# Designing an antibody against a Bacillota ferredoxin

The target is a (2Fe-2S) ferredoxin domain-containing protein from Bacillota, or possibly one domain of it.

Target sequence: MKIAICTGSKCTFYGSSHIIESLEDLQESMQTMEGIRDDFVLEIELLPCEGHCKGDEKVAPLVYVDGEAVPMATGPMIMERVLNEAMRID

Starting antibody Fv, numbered sequentially along each chain: VH: QVQLVQSGAEVKKPGASVKVSCKASGYESTSQAIHWVRQAPGQGLEWMGWILVNSGLTNFAQIFQGRVTLTRDTSISTAYMDLNRLKSDDTAVYYCARVVLEIIGENRIAKFVWGAGTTVTVSS VL: DIQMTQSPSSLSASVGDRVTITCQASQDIGDDINWYQQQPGKAPKLLIYDADKLVTGVPSRFSGSGSGTDFTFTISSLQPEDIGTYYCQQLYSGLTFGGGTKLEIK

In silico complex, binder last:
Amino acid sequence: MKIAICTGSKCTFYGSSHIIESLEDLQESMQTMEGIRDDFVLEIELLPCEGHCKGDEKVAPLVYVDGEAVPMATGPMIMERVLNEAMRID
Amino acid sequence: QVQLVQSGAEVKKPGASVKVSCKASGYESTSQAIHWVRQAPGQGLEWMGWILVNSGLTNFAQIFQGRVTLTRDTSISTAYMDLNRLKSDDTAVYYCARVVLEIIGENRIAKFVWGAGTTVTVSS
Amino acid sequence: DIQMTQSPSSLSASVGDRVTITCQASQDIGDDINWYQQQPGKAPKLLIYDADKLVTGVPSRFSGSGSGTDFTFTISSLQPEDIGTYYCQQLYSGLTFGGGTKLEIK
Repeated sequence: MKIAICTGSKCTFYGSSHIIESLEDLQESMQTMEGIRDDFVLEIELLPCEGHCKGDEKVAPLVYVDGEAVPMATGPMIMERVLNEAMRID
Repeated sequence: QVQLVQSGAEVKKPGASVKVSCKASGYESTSQAIHWVRQAPGQGLEWMGWILVNSGLTNFAQIFQGRVTLTRDTSISTAYMDLNRLKSDDTAVYYCARVVLEIIGENRIAKFVWGAGTTVTVSS
Repeated sequence: DIQMTQSPSSLSASVGDRVTITCQASQDIGDDINWYQQQPGKAPKLLIYDADKLVTGVPSRFSGSGSGTDFTFTISSLQPEDIGTYYCQQLYSGLTFGGGTKLEIK
């Protein structure tokens, strides 16, 4: 699973730093958490701004979950996406 | 609420360096971007850069590249600003700041919360 | 760095006057601009965000307009308590401020 987080000036100003921390803390916690798939890998990428969070659109902070844009992201929203995939049974 | 406590005033000679500290205190004092802004006497605000306290990722205004270093010590929730090769026009109050996000309906208002400032005087 | 050219650098006006301050960005920044008031000895206070949005609790005599490169901040009827220095700030790339406008009351 790949999470890409915009580190542009507006996204940083609107709190992308809290999302980065939440995911780093979650990644560490999952090392000792029960129910995590053995094959689960979390990849966190910090991106320069691509312009989607700028202007008159309310998209900041912008996060991509496996390439899908999640506008106005929060730590809890992204952590939920990660845990759902990490604990998925198929 | 998180408070930012800055180190005390500094007097320096030209060519020296200064290190200003900014300690985030309060119950939820981690994981913030800390911004550095200075204001020379009678002059405007000048954004210097920011650091993400947890990751150490930084961004600087280009005019400070090579002279400013932003660091942190996560164990004590403290950010640092080092400015080297000081000149007399570096005399200013140096502020650290964080941003608080207020959500009112659909509106998201991002506001600075400022430290009290650290006066740095560079004189020959 | 994106430069914010703020005009005028200083301004003297009477109570009740309409005051206009401009900022020009060195490139298109959309509406990624804030306006601040700094009174002597105090920290800057956010008045306007996203070019034209008024912060809750800020008097309605304050307004902002513009997009792209040209931005205007207006006080419709100047009050004695509006004395101070006003700054624009772009949020597009970096967080650079304009040079400031020192507002004095005649």

Every structure and binding effect here is computed, and none has been measured.

## The light-chain CDR-L1 loop

What does light-chain Asp31Pro do to the strength of the complex?

Prediction: nothing notable, so the starting design remains the baseline. Proline rests against target Gly55 just as aspartate does, suggesting that this loop contact needs no charge.

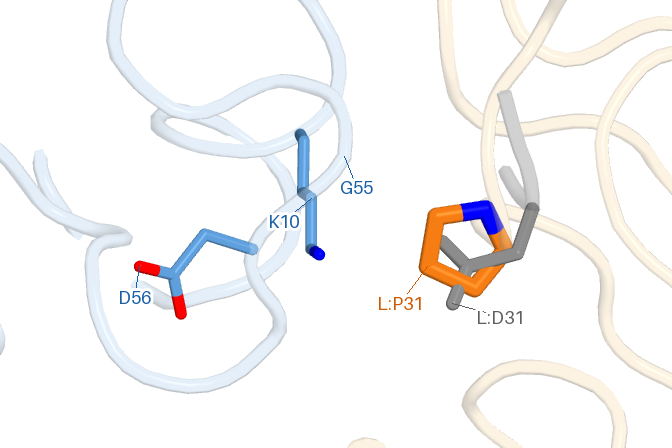
Light-chain Asp31Pro near target Lys10, Gly55 and Asp56, with the old side chain gray, the new one orange and target residues blue. In every panel, a dashed line is a polar contact in that particular model; only those that persist from model to model count as bonds in the text.

Up, down or flat: where does binding go after light-chain Asp32Ser?

Prediction: flat, and the baseline stays. Aspartate forms a salt bridge with target Lys10, touches Lys54 and hydrogen-bonds to the Gly55 backbone. Serine reaches only Lys10, through a hydrogen bond. Light-chain Asp31 takes over the salt bridge, which may compensate.

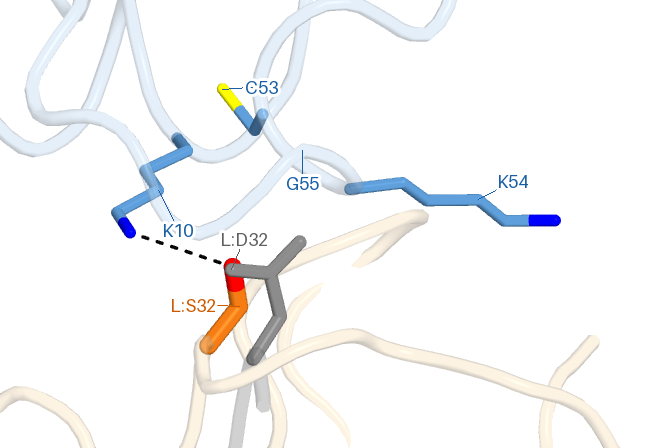
Light-chain Asp32Ser with target Lys10, Lys54 and Gly55.

## The heavy-chain loops around target Phe13 and Ser17

Does heavy-chain Ala110Trp + light-chain Asp31Leu favour or disfavour binding?

Prediction: it disfavours binding, and both changes are dropped. Ala110 in CDR-H3 sits against target Phe13 and Tyr14, and Asp31 against Gly55. The variant cannot be placed reliably on the target. Crowding by tryptophan is plausible, but the pair does not separate the two effects.

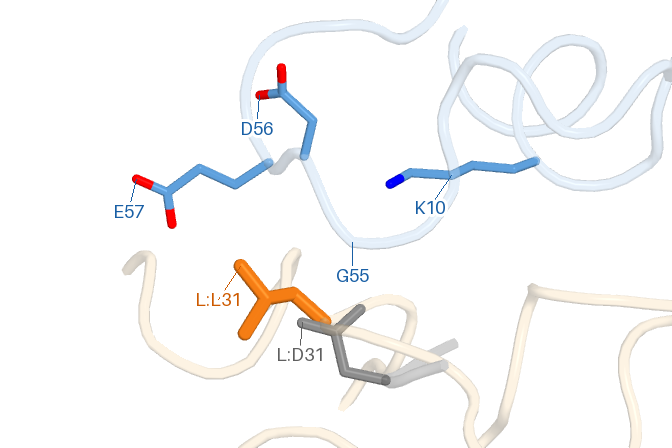
Light-chain Asp31Leu with target Lys10, Gly55, Asp56 and Glu57.

True or false: heavy-chain Val99Tyr binds about as well as the baseline?

Prediction: false; the variant binds worse and is set aside. This CDR-H3 valine makes a nonpolar contact with target Phe13. Tyrosine leaves the binding arrangement uncertain, perhaps because a second ring has no room there.

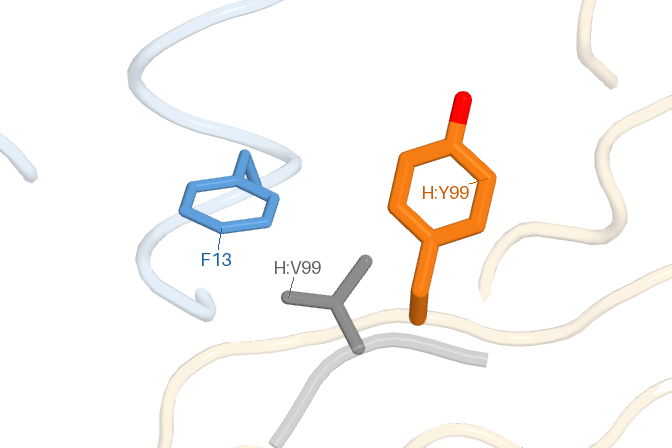
Heavy-chain Val99Tyr beside target Phe13.

How does heavy-chain Gln32Ala + Leu52Met affect the strength of the complex?

Prediction: hardly at all, and neither change is kept. Position 32 in CDR-H1 only grazes target Ser17 and His18 with either side chain. In CDR-H2, Leu52 contacts target Ser17, while methionine also reaches Thr7, Thr12 and Ile20. The wider contact brings no net gain in this pairing.

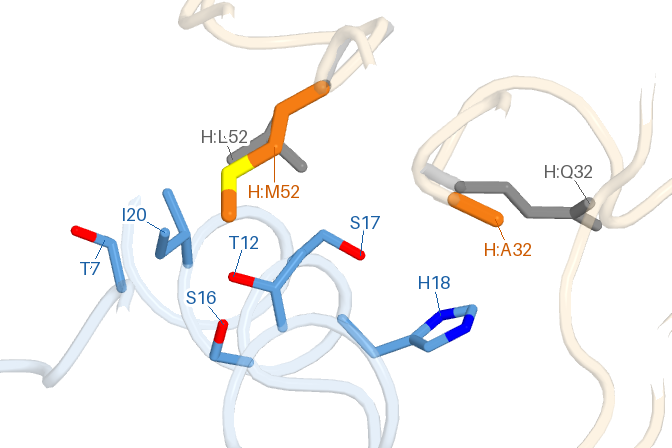
Heavy-chain Gln32Ala + Leu52Met with target Thr7, Thr12, Ser17, His18 and Ile20.

Is binding up, down or flat after heavy-chain Ala33Val?

Prediction: down, so alanine stays. It lies in CDR-H1, at the fringe of target Thr12 and Ser17. Valine gives no dependable model of the complex, so the small gap here may not be usable space.

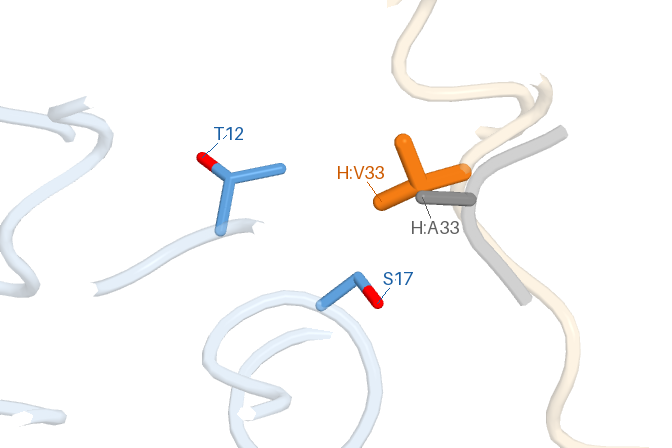
Heavy-chain Ala33Val near target Thr12 and Ser17.

Does heavy-chain Ala110Met help or hinder binding?

Prediction: it hinders binding, and the baseline holds. Alanine's methyl group fits against target Phe13 and Tyr14, whereas the methionine variant has no clear docking position. Even a flexible hydrophobic side chain appears too large here.

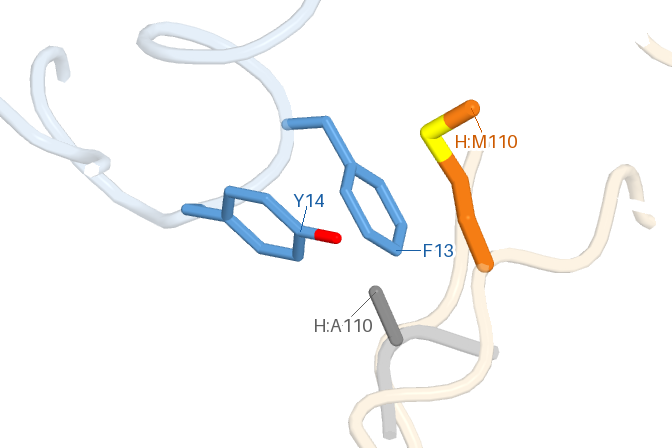
Heavy-chain Ala110Met beside target Phe13 and Tyr14.

## The CDR3 loops and their neighbours

Heavy-chain Leu101Gln + light-chain Leu91Ile binds about as well as the baseline: true or false?

Prediction: false; the variant binds better and becomes the baseline. Heavy-chain Gln101 keeps leucine's contact with target Tyr14, reaches Gly15 and hydrogen-bonds to the Phe13 backbone, which leucine's side chain cannot do. Light-chain Ile91 loses a backbone hydrogen bond with target Lys10 but touches Tyr14 as well as Phe13.

Nearby, heavy-chain Arg108 gains contact with target Pro61 and hydrogen bonds to the Tyr14 and Ala73 backbones. The fit around the aromatic pair seems better, though neither change can be credited alone.

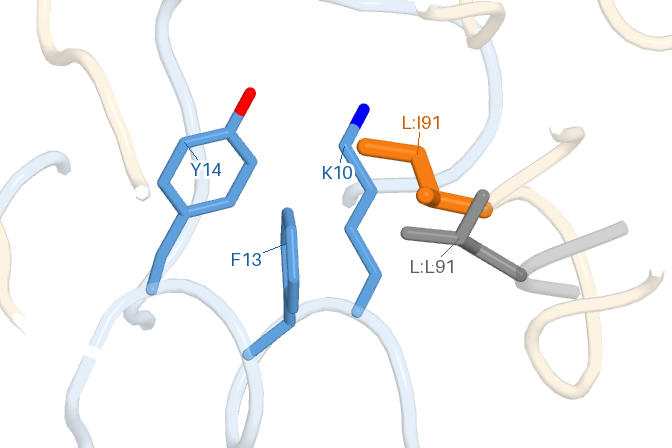
Light-chain Leu91Ile with target Lys10, Phe13 and Tyr14.

What does heavy-chain Asn54His do to the strength of the complex?

Prediction: little, so asparagine stays. In this baseline, the CDR-H2 asparagine hydrogen-bonds to target Glu24. Histidine preserves that bond and leans against the same glutamate, apparently filling the same role.

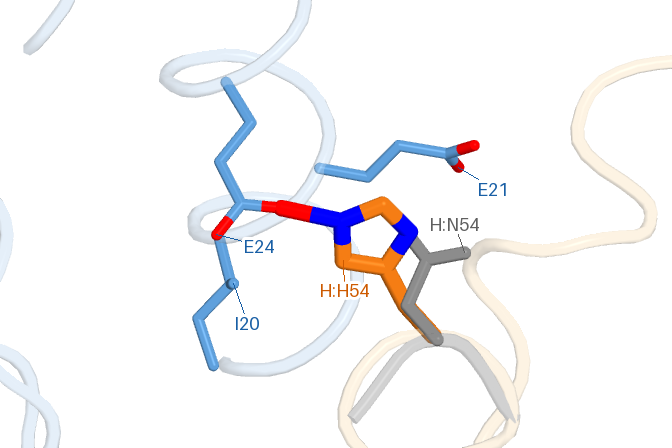
Heavy-chain Asn54His with target Ile20, Glu21 and Glu24.

Up, down or flat: what follows heavy-chain Ala110Val?

Prediction: sharply down, and the change is discarded. Alanine still contacts target Phe13 and Tyr14, but valine yields no trustworthy arrangement. Together with the methionine result, this suggests a space too tight for even modest growth.

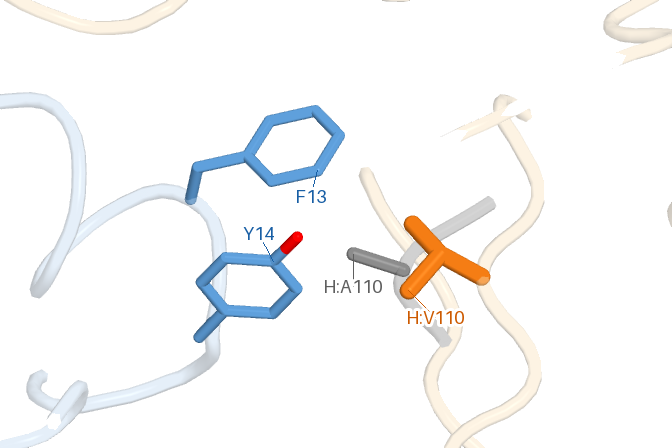
Heavy-chain Ala110Val beside target Phe13 and Tyr14.

Is binding favoured or disfavoured by heavy-chain Phe112Thr + light-chain Asp50Asn?

Prediction: strongly disfavoured, so the baseline stands. Heavy-chain Phe112 lies against target Phe13, while threonine makes no lasting contact. Light-chain Asn50 in CDR-L2 keeps the hydrogen bond to target Tyr14 and removes a negative charge near Glu57, which looks helpful. Heavy-chain Arg108 also shifts, losing target Pro61 and changing backbone partners. The missing aromatic contact is a likely cause, but it is not tested alone.

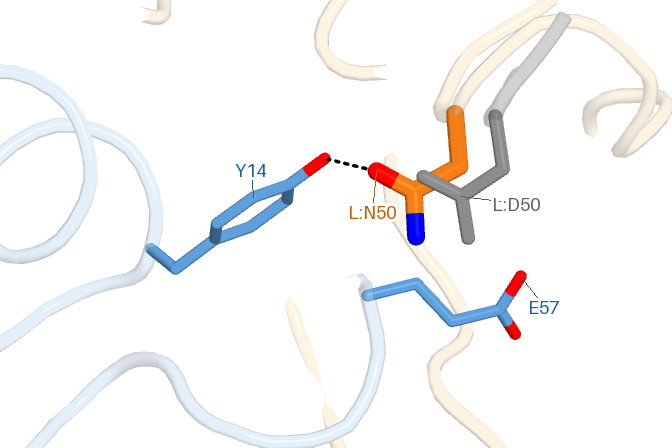
Light-chain Asp50Asn with target Tyr14 and Glu57.

True or false: heavy-chain Ala33Leu and the baseline bind about equally?

Prediction: false; the variant binds worse and is dropped. Like alanine, leucine only brushes target Thr12 and Ser17, and the contacts do not explain the decline. Since valine also fares worse, the site seems to prefer a small residue.

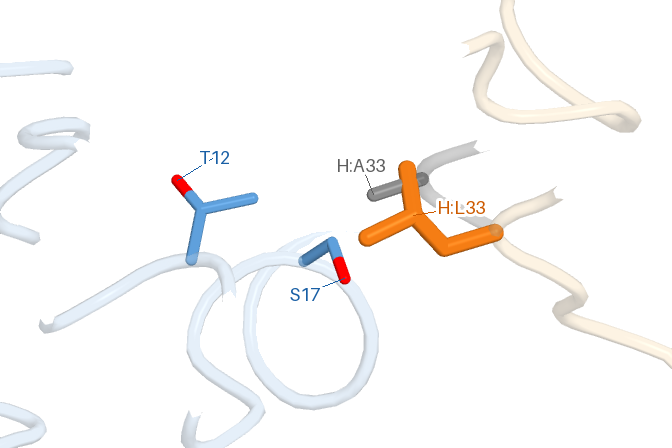
Heavy-chain Ala33Leu near target Thr12 and Ser17.

What happens to the strength of the complex with light-chain Ile91Met?

Prediction: it falls greatly, and isoleucine stays. Ile91 in CDR-L3 nestles against target Phe13 and Tyr14, while methionine leaves the complex poorly defined. Leucine and isoleucine both dock, so a compact, branched shape may matter more than hydrophobicity alone.

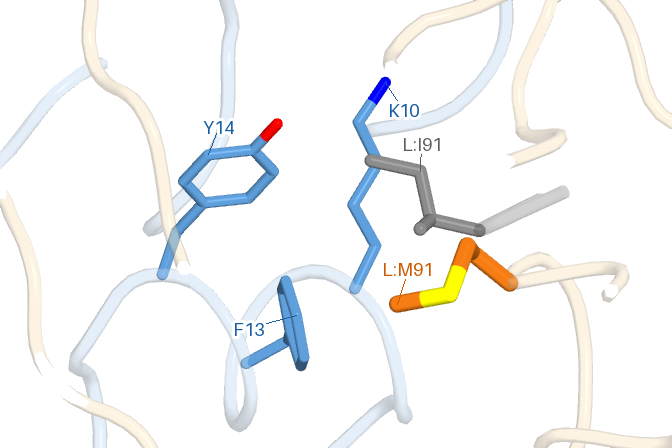
Light-chain Ile91Met with target Lys10, Phe13 and Tyr14.

## The heavy-chain rim

Does binding go up, go down or stay flat after heavy-chain Ser31Gly?

Prediction: up, making this variant the baseline. The CDR-H1 serine rests against target Glu21, whereas glycine uses its backbone to hydrogen-bond with Ser17 and His18. Removing the side chain probably lets the loop settle closer to the target helix.

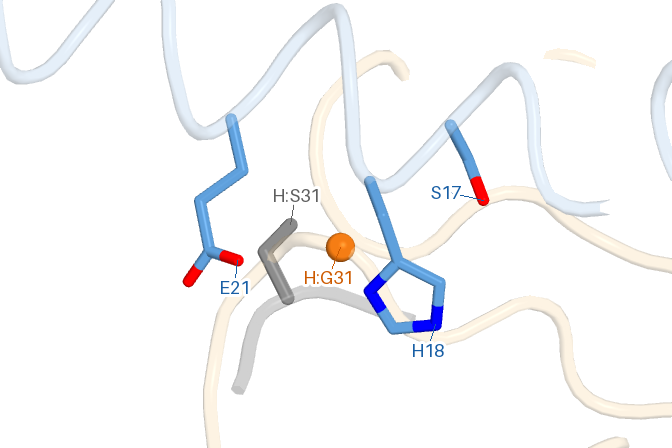
Heavy-chain Ser31Gly with target Ser17, His18 and Glu21.

Does heavy-chain Leu52Met on its own favour or disfavour binding?

Prediction: it favours binding and joins the baseline. Leucine here touches target Thr7 and Thr12, and the longer, flexible methionine extends to Ser17 and Ile20 too. Its earlier neutral result comes with heavy-chain Gln32Ala and a different baseline, either of which could mask the benefit.

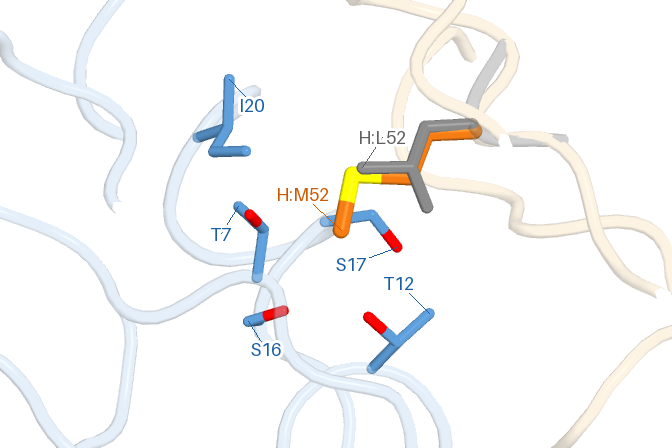
Heavy-chain Leu52Met with target Thr7, Thr12, Ser17 and Ile20.

True or false: on this baseline, heavy-chain Asn54His leaves binding about the same?

Prediction: false; the variant binds worse, so asparagine remains. Asn54 now hydrogen-bonds to the target Ser17 backbone and touches Ile20. Histidine trades these for contact with Glu21 and a hydrogen bond to Glu24, and heavy-chain Asn59 loses its bond to target Ser9. The once-neutral change probably costs more because asparagine now has a role that histidine does not copy.

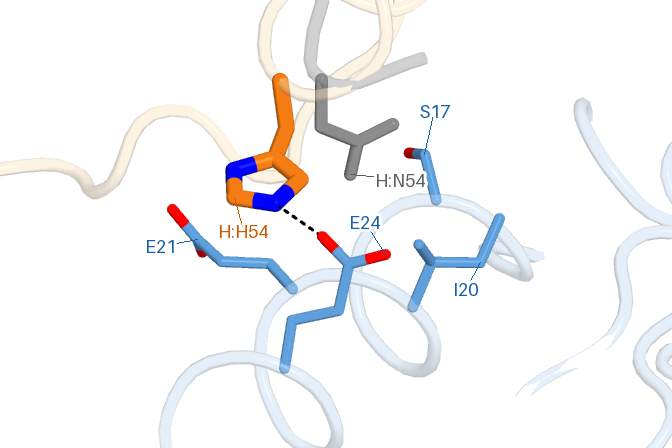
Heavy-chain Asn54His with target Ser17, Ile20, Glu21 and Glu24.

What does heavy-chain Arg108His do to the strength of the complex?

Prediction: nothing notable, and arginine is retained. Both side chains at this CDR-H3 position lie against target Tyr14, Pro61 and Met72, but histidine lacks arginine's hydrogen bonds to the Met72 and Ala73 backbones. Covering this surface may matter more than those bonds.

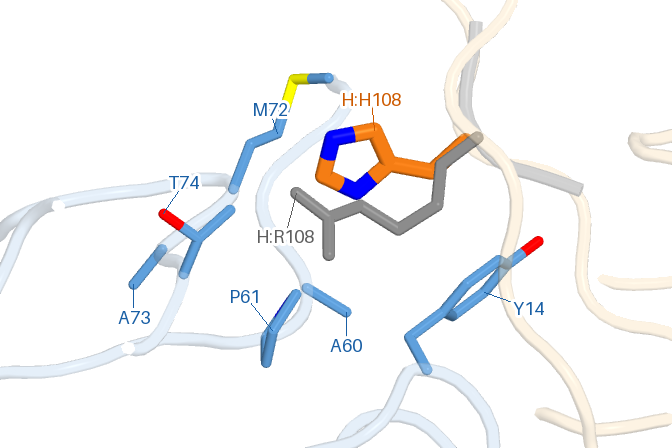
Heavy-chain Arg108His with target Tyr14, Pro61, Met72 and Ala73.

## The whole interface

The best design overall carries heavy-chain Ser31Gly + Leu52Met + Leu101Gln and light-chain Leu91Ile. It is predicted to bind far better than the starting design, with moderate confidence in the modelled interface.

Final sequence: VH: QVQLVQSGAEVKKPGASVKVSCKASGYESTGQAIHWVRQAPGQGLEWMGWIMVNSGLTNFAQIFQGRVTLTRDTSISTAYMDLNRLKSDDTAVYYCARVVQEIIGENRIAKFVWGAGTTVTVSS VL: DIQMTQSPSSLSASVGDRVTITCQASQDIGDDINWYQQQPGKAPKLLIYDADKLVTGVPSRFSGSGSGTDFTFTISSLQPEDIGTYYCQQIYSGLTFGGGTKLEIK

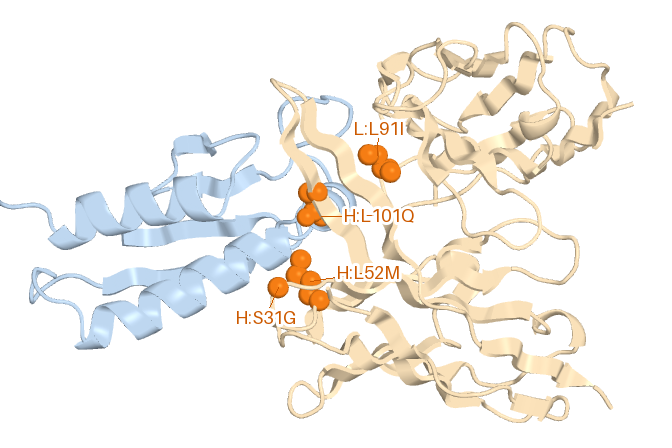
The final complex, with the target pale blue, the binder pale orange and side chains that differ from the start as orange spheres.

The predictions favour a close nonpolar fit around target Phe13 and Tyr14, supplied by heavy-chain Val99, Ala110 and Phe112 and light-chain Ile91. Heavy-chain Gln101, introduced together with Ile91, adds a polar link to the target backbone.

Along target Ser17 to Glu21, they favour glycine at heavy-chain 31, a long, flexible methionine at 52 and a compact hydrogen-bonding asparagine at 54. The edges are more forgiving: light-chain 31 accepts proline, light-chain 32 serine and heavy-chain 108 histidine, each with little predicted effect. Target Lys10 keeps an acidic partner with either residue at light-chain 32.

The changes to avoid, by these predictions, are added bulk at heavy-chain 33, 99 or 110, methionine at light-chain 91, histidine at heavy-chain 54 in the final setting and, less certainly, loss of the ring at heavy-chain 112.